Scientist: How does the starting nanobody sit on its target, a restriction endonuclease type IV Mrr domain-containing protein from Nitrospirota?

Target: MDNEKLMHDLIVHRLRGRYSREYSEIKVNPEGGPDIVLASHGLTMAIVEVETERSITPEKAARWKEMAHSGSRLIIMVPKASKVKAMELLWKEGIADRVGVGSYEIVISMP

Starting design: EVQLVESGGGVVQPGGSLRLSCVASRIDFSRSEMAWYRQTPGNQRDWLATIDTDGDTYYADSVKGRFTVSRDNAKNTVYLQMNSLRPEDTALYYCRDEIFQYWGQGTLVTVSS

This is the structural model for those sequences.
């Protein structure tokens, strides 16, 4: 079992629930394409990509650049520990001010 | 509709300090990650600092140790405390809602002798 994929899919699932309060049309793409597509009144408003510590790479940032030029607003969701790295990669690609950046953290409180 | 309004910019000597404020309206501020950027002519906006909804802070290497971001959710305000200012800190400073990608109009900081 690939823990990176499990974590990615969990975060996508949780985000779908949170976005359902604001968007009437939400598409989750299990294979290819943006992880989440957010739409209203038949128009795509934003696309959301969920990243993990391992997926935040220069190669992925080149893909963010392509997605940011697609006409839809791009949001990337990154682990808190990767926030600085993600911001630096966005800057290197010249898209830091065109991409929304949110963060997530998995917290396990031990008894 | 959504407005982010920066203030506190001005002229300061090298080594000086300034505190910038950004007041947000018509957003759910407590659920927003707020950030500061700056821009010089001919260049992209550079990310400086972010404060997330839990109050955790993140800094670009160029300002770490000199700049401090903070927030007051009761006032819908994010602050940037800038210490040990250098001439290269001269720029137009913007606040931004990182999640919904709203920008302020900017406040000018000039560091010169």
């Amino acid at each position: 079992m690939d823990n990176e994929k499990l974590m990615h899919d969990l975060i996508v699932h949780r985000l779908r629930g949170r976005y359902s309060r604001e968007y009437s049309e939400i598409k989750v793409n299990p294979e290819g394409g943006p992880d989440i597509v957010l739409a209203s009144h038949g128009l795509t408003m934003a696309i959301v990509e969920v990243e993990t510590e391992r997926s935040i790479t220069p190669e992925k940032a080149a893909r963010w650049k392509e997605m940011a030029h697609s006409g839809s607003r791009l949001i990337i969701m990154v682990p808190k520990a990767s926030k600085v790295k993600a911001m630096e990669l966005l800057w290197k690609e010249g898209i830091a001010d065109r991409v929304g950046v949110g963060s997530y953290e998995i917290v396990i409180s031990m008894p | 509709e959504v407005q982010l309004v920066e203030s506190g910019g001005g002229v300061v000597q090298p080594g000086g300090s300034l505190r910038l404020s950004c007041v947000a309206s018509r957003i759910d501020f407590s659920r927003s990650e707020m950030a500061w950027y700056r821009q010089t002519p001919g260049n992209q906006r550079d990310w400086l600092a972010t404060i997330d909804t839990d109050g955790d802070t993140y800094y670009a290497d160029s300002v770490k140790g000199r700049f401090t971001v903070s927030r007051d959710n009761a006032k819908n305000t994010v602050y940037l405390q800038m210490n040990s200012l250098r001439p290269e800190d001269t720029a137009l400073y913007y606040c931004r809602d990182e999640i919904f990608q709203y920008w302020g109009q900017g406040t000018l900081v000039t560091v010169s002798s």

Colleague: All structures and binding outcomes here are computed predictions, with nothing measured. Numbering runs sequentially along each chain. The binder's CDR1 residue E33 forms a salt bridge with target K83, while D52, D54 and D56 in CDR2 pair with target K80. CDR3 hydrogen-bonds to the target's backbone, and the framework rests against target M87, W91 and D97. This design is our first reference.

Scientist: What do Y58L and Y59K do in CDR2?

Colleague: They make a far poorer predicted binder. Y58 lies against target K83 and V84 on a helix, while Y59 only grazes that valine. Leucine may not replace the ring's broad surface, but the candidate has no reliable pose to show new contacts.

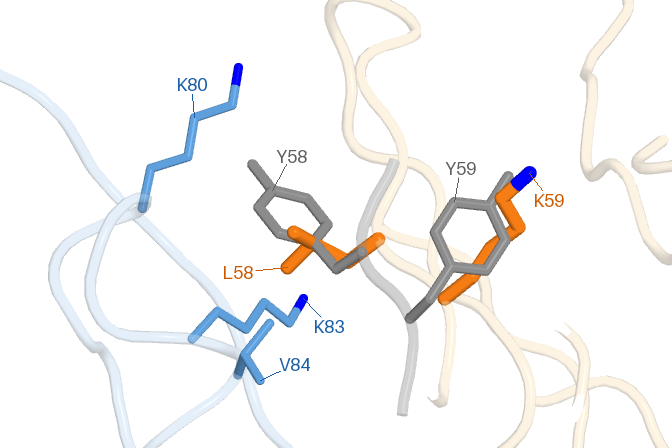
Y58L and Y59K near target K80, K83 and V84, with old side chains gray, new ones orange and target residues blue. The close-ups each come from a single predicted structure, whose polar contacts are dashed; some don't hold up in repeat predictions, and the text doesn't count them.

Scientist: How about D56P with I99L?

Colleague: This is a much poorer predicted binder, with no dependable placement. D56 pairs with target K80, and I99 in CDR3 lightly touches the target's strands. Proline could distort CDR2, or leucine's different branching could fit badly.

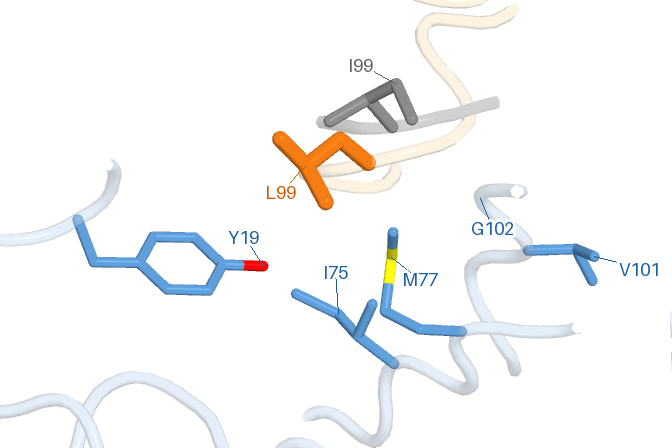
I99L beside target I75, V101 and G102.

Scientist: And R31E with Q101G?

Colleague: Predicted binding is far poorer. Glutamate should relieve the like-charge pairing of CDR1's R31 with target R21. However, Q101 in CDR3 bonds to target L74's backbone and rests on target G100, and glycine removes its side chain.

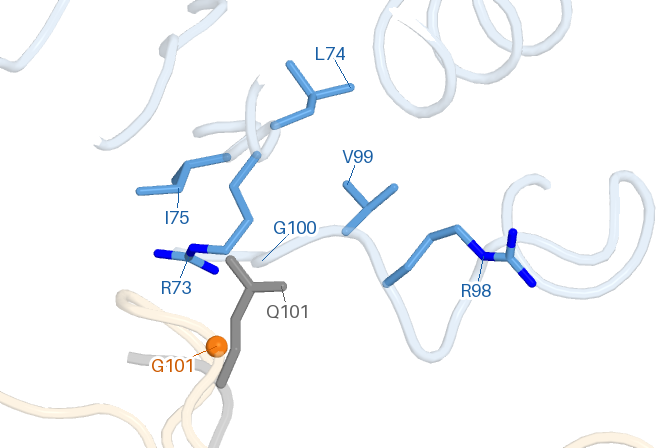
Q101G near target R73, L74 and G100.

Scientist: What follows from Y58R and E98S?

Colleague: A far poorer predicted binder. Arginine puts positive charge beside target K83, which may repel it. E98 in CDR3 bonds to target V101 backbone to backbone, something serine could also do, so that contact offers no clear explanation.

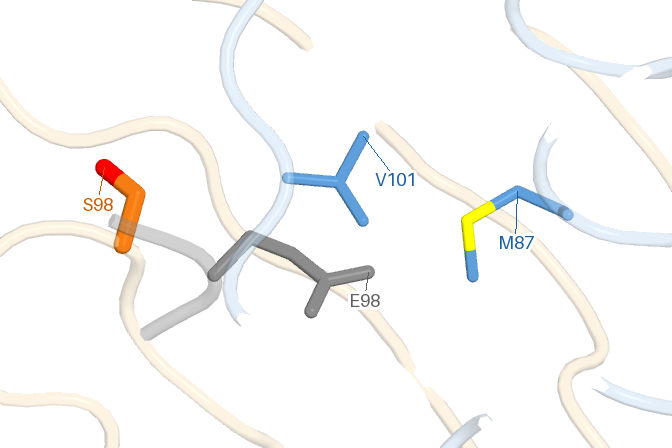
E98S overlaid on the reference pose, with target M87 and V101.

Scientist: What about E33L with Y58H?

Colleague: That candidate is also a much poorer predicted binder. Besides its salt bridge, E33 hydrogen-bonds to the backbone and side chain of target S103. Leucine's side chain can do none of this, and histidine offers the helix a smaller ring.

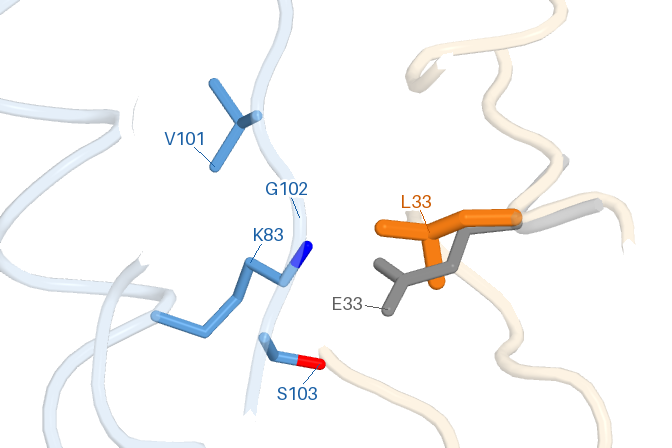
E33L overlaid on the reference pose, with target K83 and S103.

Scientist: And R31L with F100G?

Colleague: This is a better predicted binder and becomes the reference. L31 makes no lasting contact, but removes the positive charge near target R21. G100 in CDR3 keeps the backbone hydrogen bond to target R73 without needing a ring. Nearby, Q101 switches from target L74's backbone to target R98's, and E98 loses its bond to target V101. Charge relief or loop flexibility may help, though neither mutation is isolated.

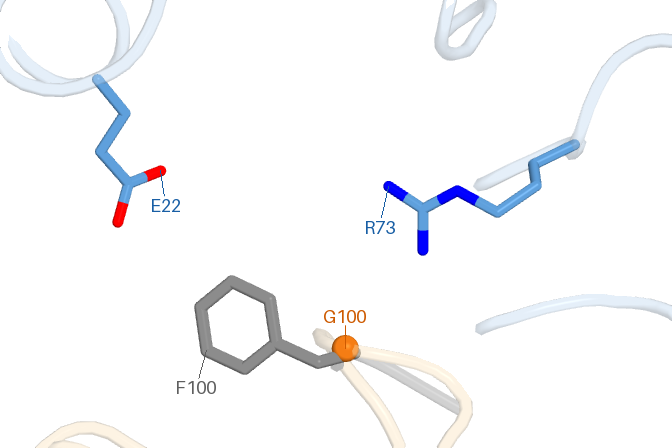
F100G beside target E22 and R73.

Scientist: From there, what do Y58V and Y59A do?

Colleague: They give a far poorer predicted binder with an uncertain pose. Y58 now leans on target K80 and K83, and valine probably covers less of their long side chains. Y59 has only a glancing contact to lose.

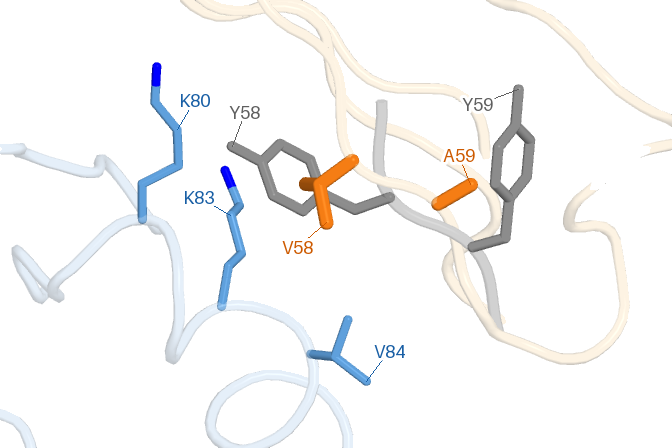
Y58V and Y59A near target K80, K83 and V84.

Scientist: How does D52Y with R96S fare?

Colleague: Far more poorly, by prediction. Tyrosine cannot keep D52's salt bridge to target K80. R96 in CDR3 bonds to the backbone of target A96, D97 and V99, and serine is probably too short to span that loop.

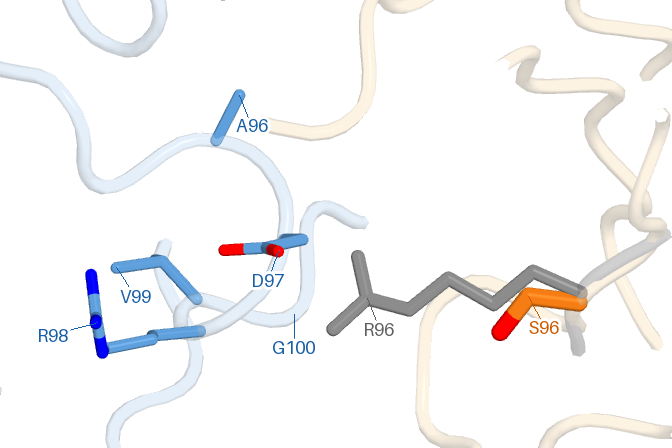
R96S overlaid on the reference pose, with target A96, D97 and V99.

Scientist: What about two tyrosines, E33Y and Q101Y?

Colleague: The result is a much poorer predicted binder. Position 33 loses the charge that pairs with target K83. Q101 hydrogen-bonds to target R73 and the backbone of target R98, where a bulky ring may not fit.

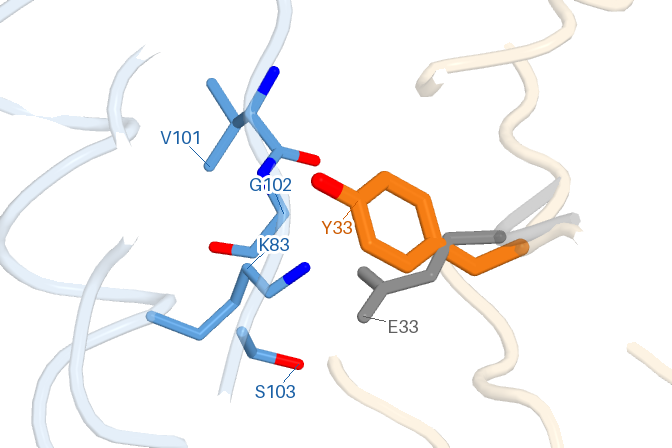
E33Y overlaid on the reference pose, with target K83, G102 and S103.

Scientist: And E33N with I99M?

Colleague: Again, predicted binding is far poorer. Asparagine can hydrogen-bond, but lacks glutamate's reach and its charge for target K83. Methionine also reshapes I99's light contact with the strands, so either could be responsible.

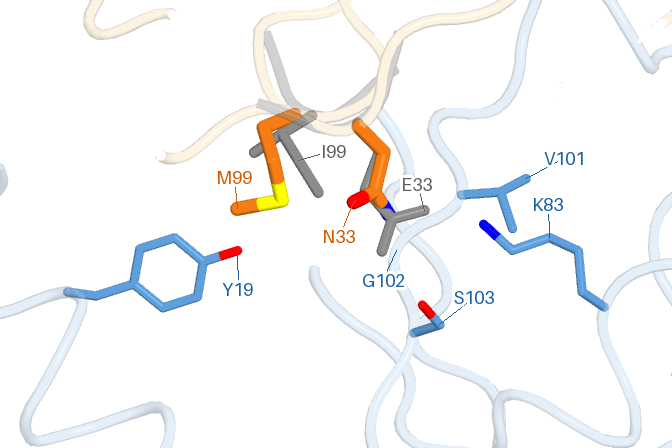
E33N and I99M overlaid on the reference pose, with target K83, G102 and S103.

Scientist: What happens with D54Q and E98V?

Colleague: They yield a far poorer predicted binder. Neutralizing D54 removes a like charge near target E105 but sacrifices a salt bridge to target K80. E98 only skims the target in this reference, so its contacts explain little.

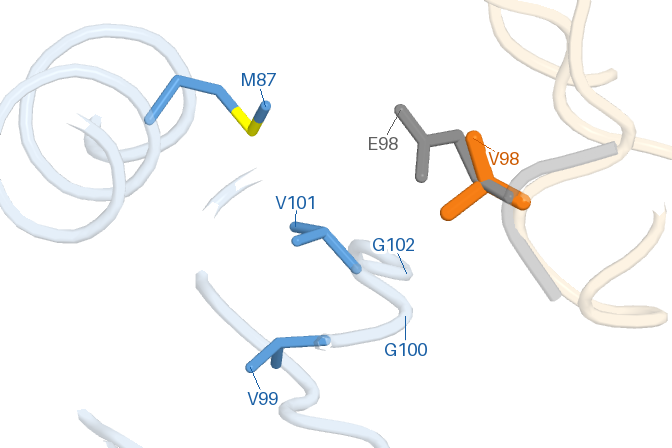
E98V overlaid on the reference pose, with target M87, V99 and V101.

Scientist: How about E33K with Q101N?

Colleague: This candidate is a much poorer predicted binder. Lysine likely turns attraction to target K83 into repulsion. Asparagine keeps Q101's amide, but may fall short of target R73 and R98.

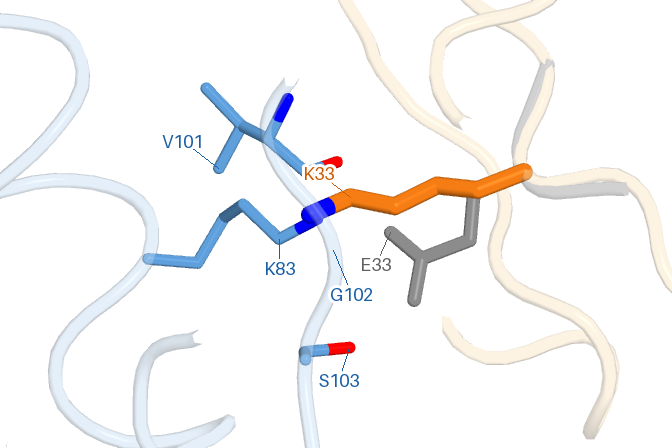
E33K overlaid on the reference pose, with target K83 and S103.

Scientist: And Y58L with I99T?

Colleague: Modelled binding is far poorer, with no trustworthy pose. The ring against target K80 and K83 is gone, and threonine brings a hydroxyl near the nonpolar target I75 and V101. Both could weaken packing.

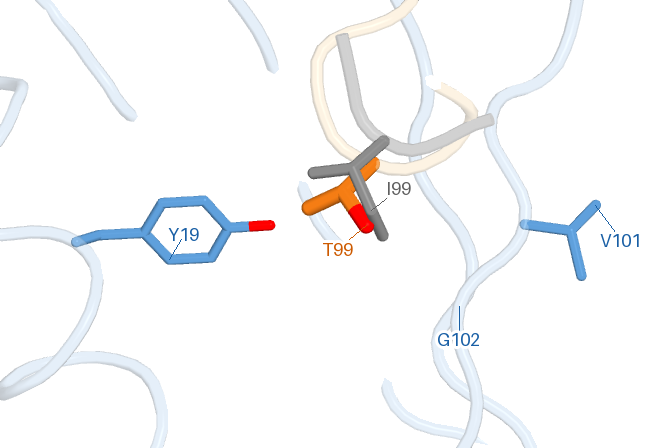
I99T near target Y19, V101 and G102.

Scientist: What do D54S and R96H give?

Colleague: A far poorer predicted binder. Serine gives up a salt bridge to target K80. Histidine, shorter than arginine and usually neutral, probably cannot reproduce R96's bonds to the target loop.

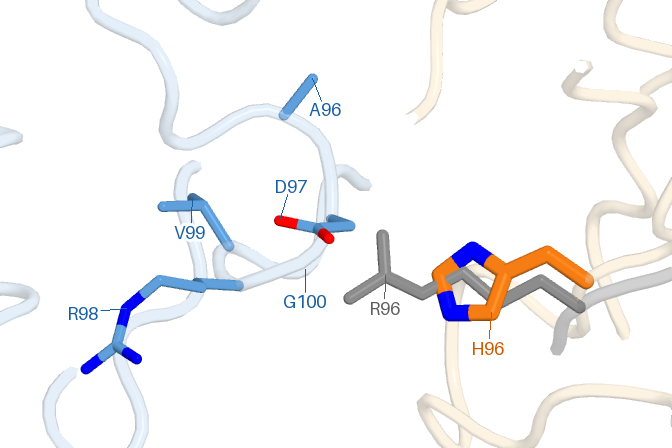
R96H beside target A96, D97 and V99.

Scientist: How about D56Y with E98Q?

Colleague: This is a far better predicted binder, and it becomes the reference. Y56 only brushes target K80 and E105, shedding both a salt bridge and a like-charge pairing. Q98 regains the backbone bond to target V101. Framework Y37 now bonds to target A96's backbone as R96 lets go of it, and also rests on target D97, while binder Q44 gains contact with target G94. A neutral amide may suit the nonpolar surroundings of position 98, but the mutations' effects cannot be separated.

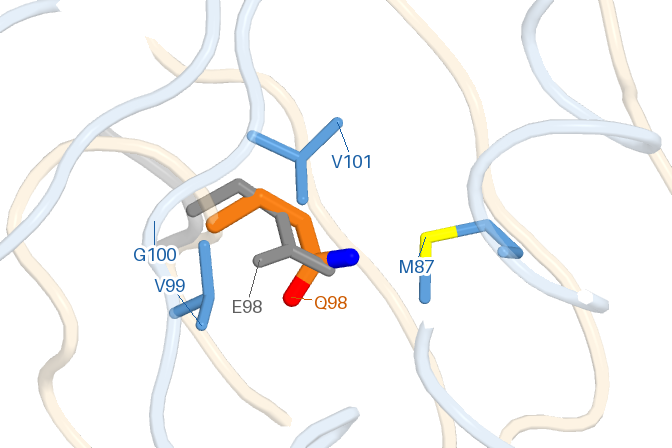
E98Q among target M87, V99, G100 and V101.

Scientist: From there, what about Y58D and G100E?

Colleague: They make a much poorer predicted binder. Aspartate might attract target K80 and K83, but forfeits the ring lying against them and target V84. Binder G100 now hardly meets target R73, and glutamate may restrict the loop's shape.

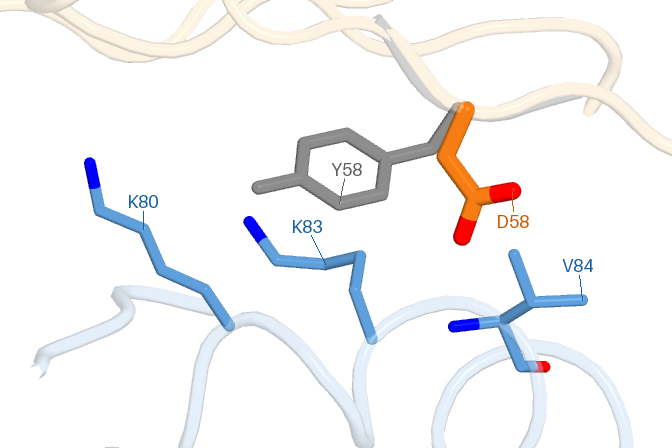
Y58D overlaid on the reference pose, with target K80, K83 and V84.

Scientist: And I99T with G100S?

Colleague: Predicted binding is far poorer, with no reliable placement. In this reference, I99 rests on target G102 and its backbone bonds to target R73. Threonine may weaken that packing, while serine may limit the backbone angles available next door.

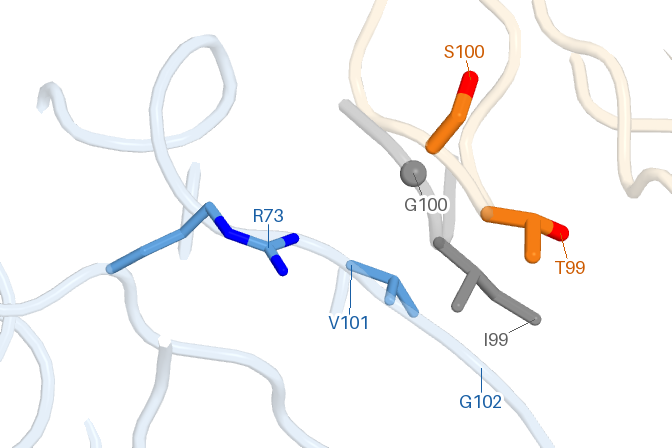
I99T and G100S near target R73, V101 and G102.

Scientist: Which design comes out best overall?

Colleague: The one carrying R31L, D56Y, E98Q and F100G, a far better predicted binder than the start.

Its sequence: EVQLVESGGGVVQPGGSLRLSCVASRIDFSLSEMAWYRQTPGNQRDWLATIDTDGYTYYADSVKGRFTVSRDNAKNTVYLQMNSLRPEDTALYYCRDQIGQYWGQGTLVTVSS

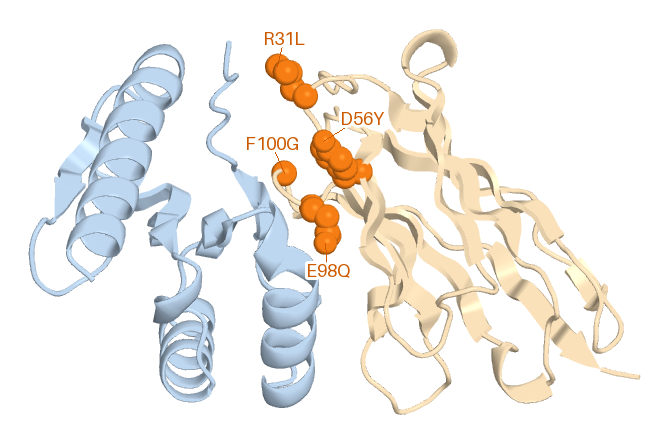
The whole final complex, with the target pale blue, the binder pale orange and the side chains changed from the start as orange spheres.

Scientist: So what does this target want from a binder?

Colleague: The predictions favor acidic side chains at 33, 52 and 54 facing target K83 and K80, with tyrosine at 58 against that helix. In CDR3 they favor arginine at 96 to reach the target's backbone, neutral glutamines at 98 and 101, isoleucine at 99 and glycine at 100. Framework Y37, Q44, R45, D46, W47 and W103 complete the interface. Uncharged leucine at 31 and tyrosine at 56 avoid like charges, so not every salt bridge needs keeping.

They disfavor candidates that replace E33, Y58, R96, I99 or Q101, or neutralize D52 or D54. Because every mutation comes paired with another, these preferences for single positions remain inferences.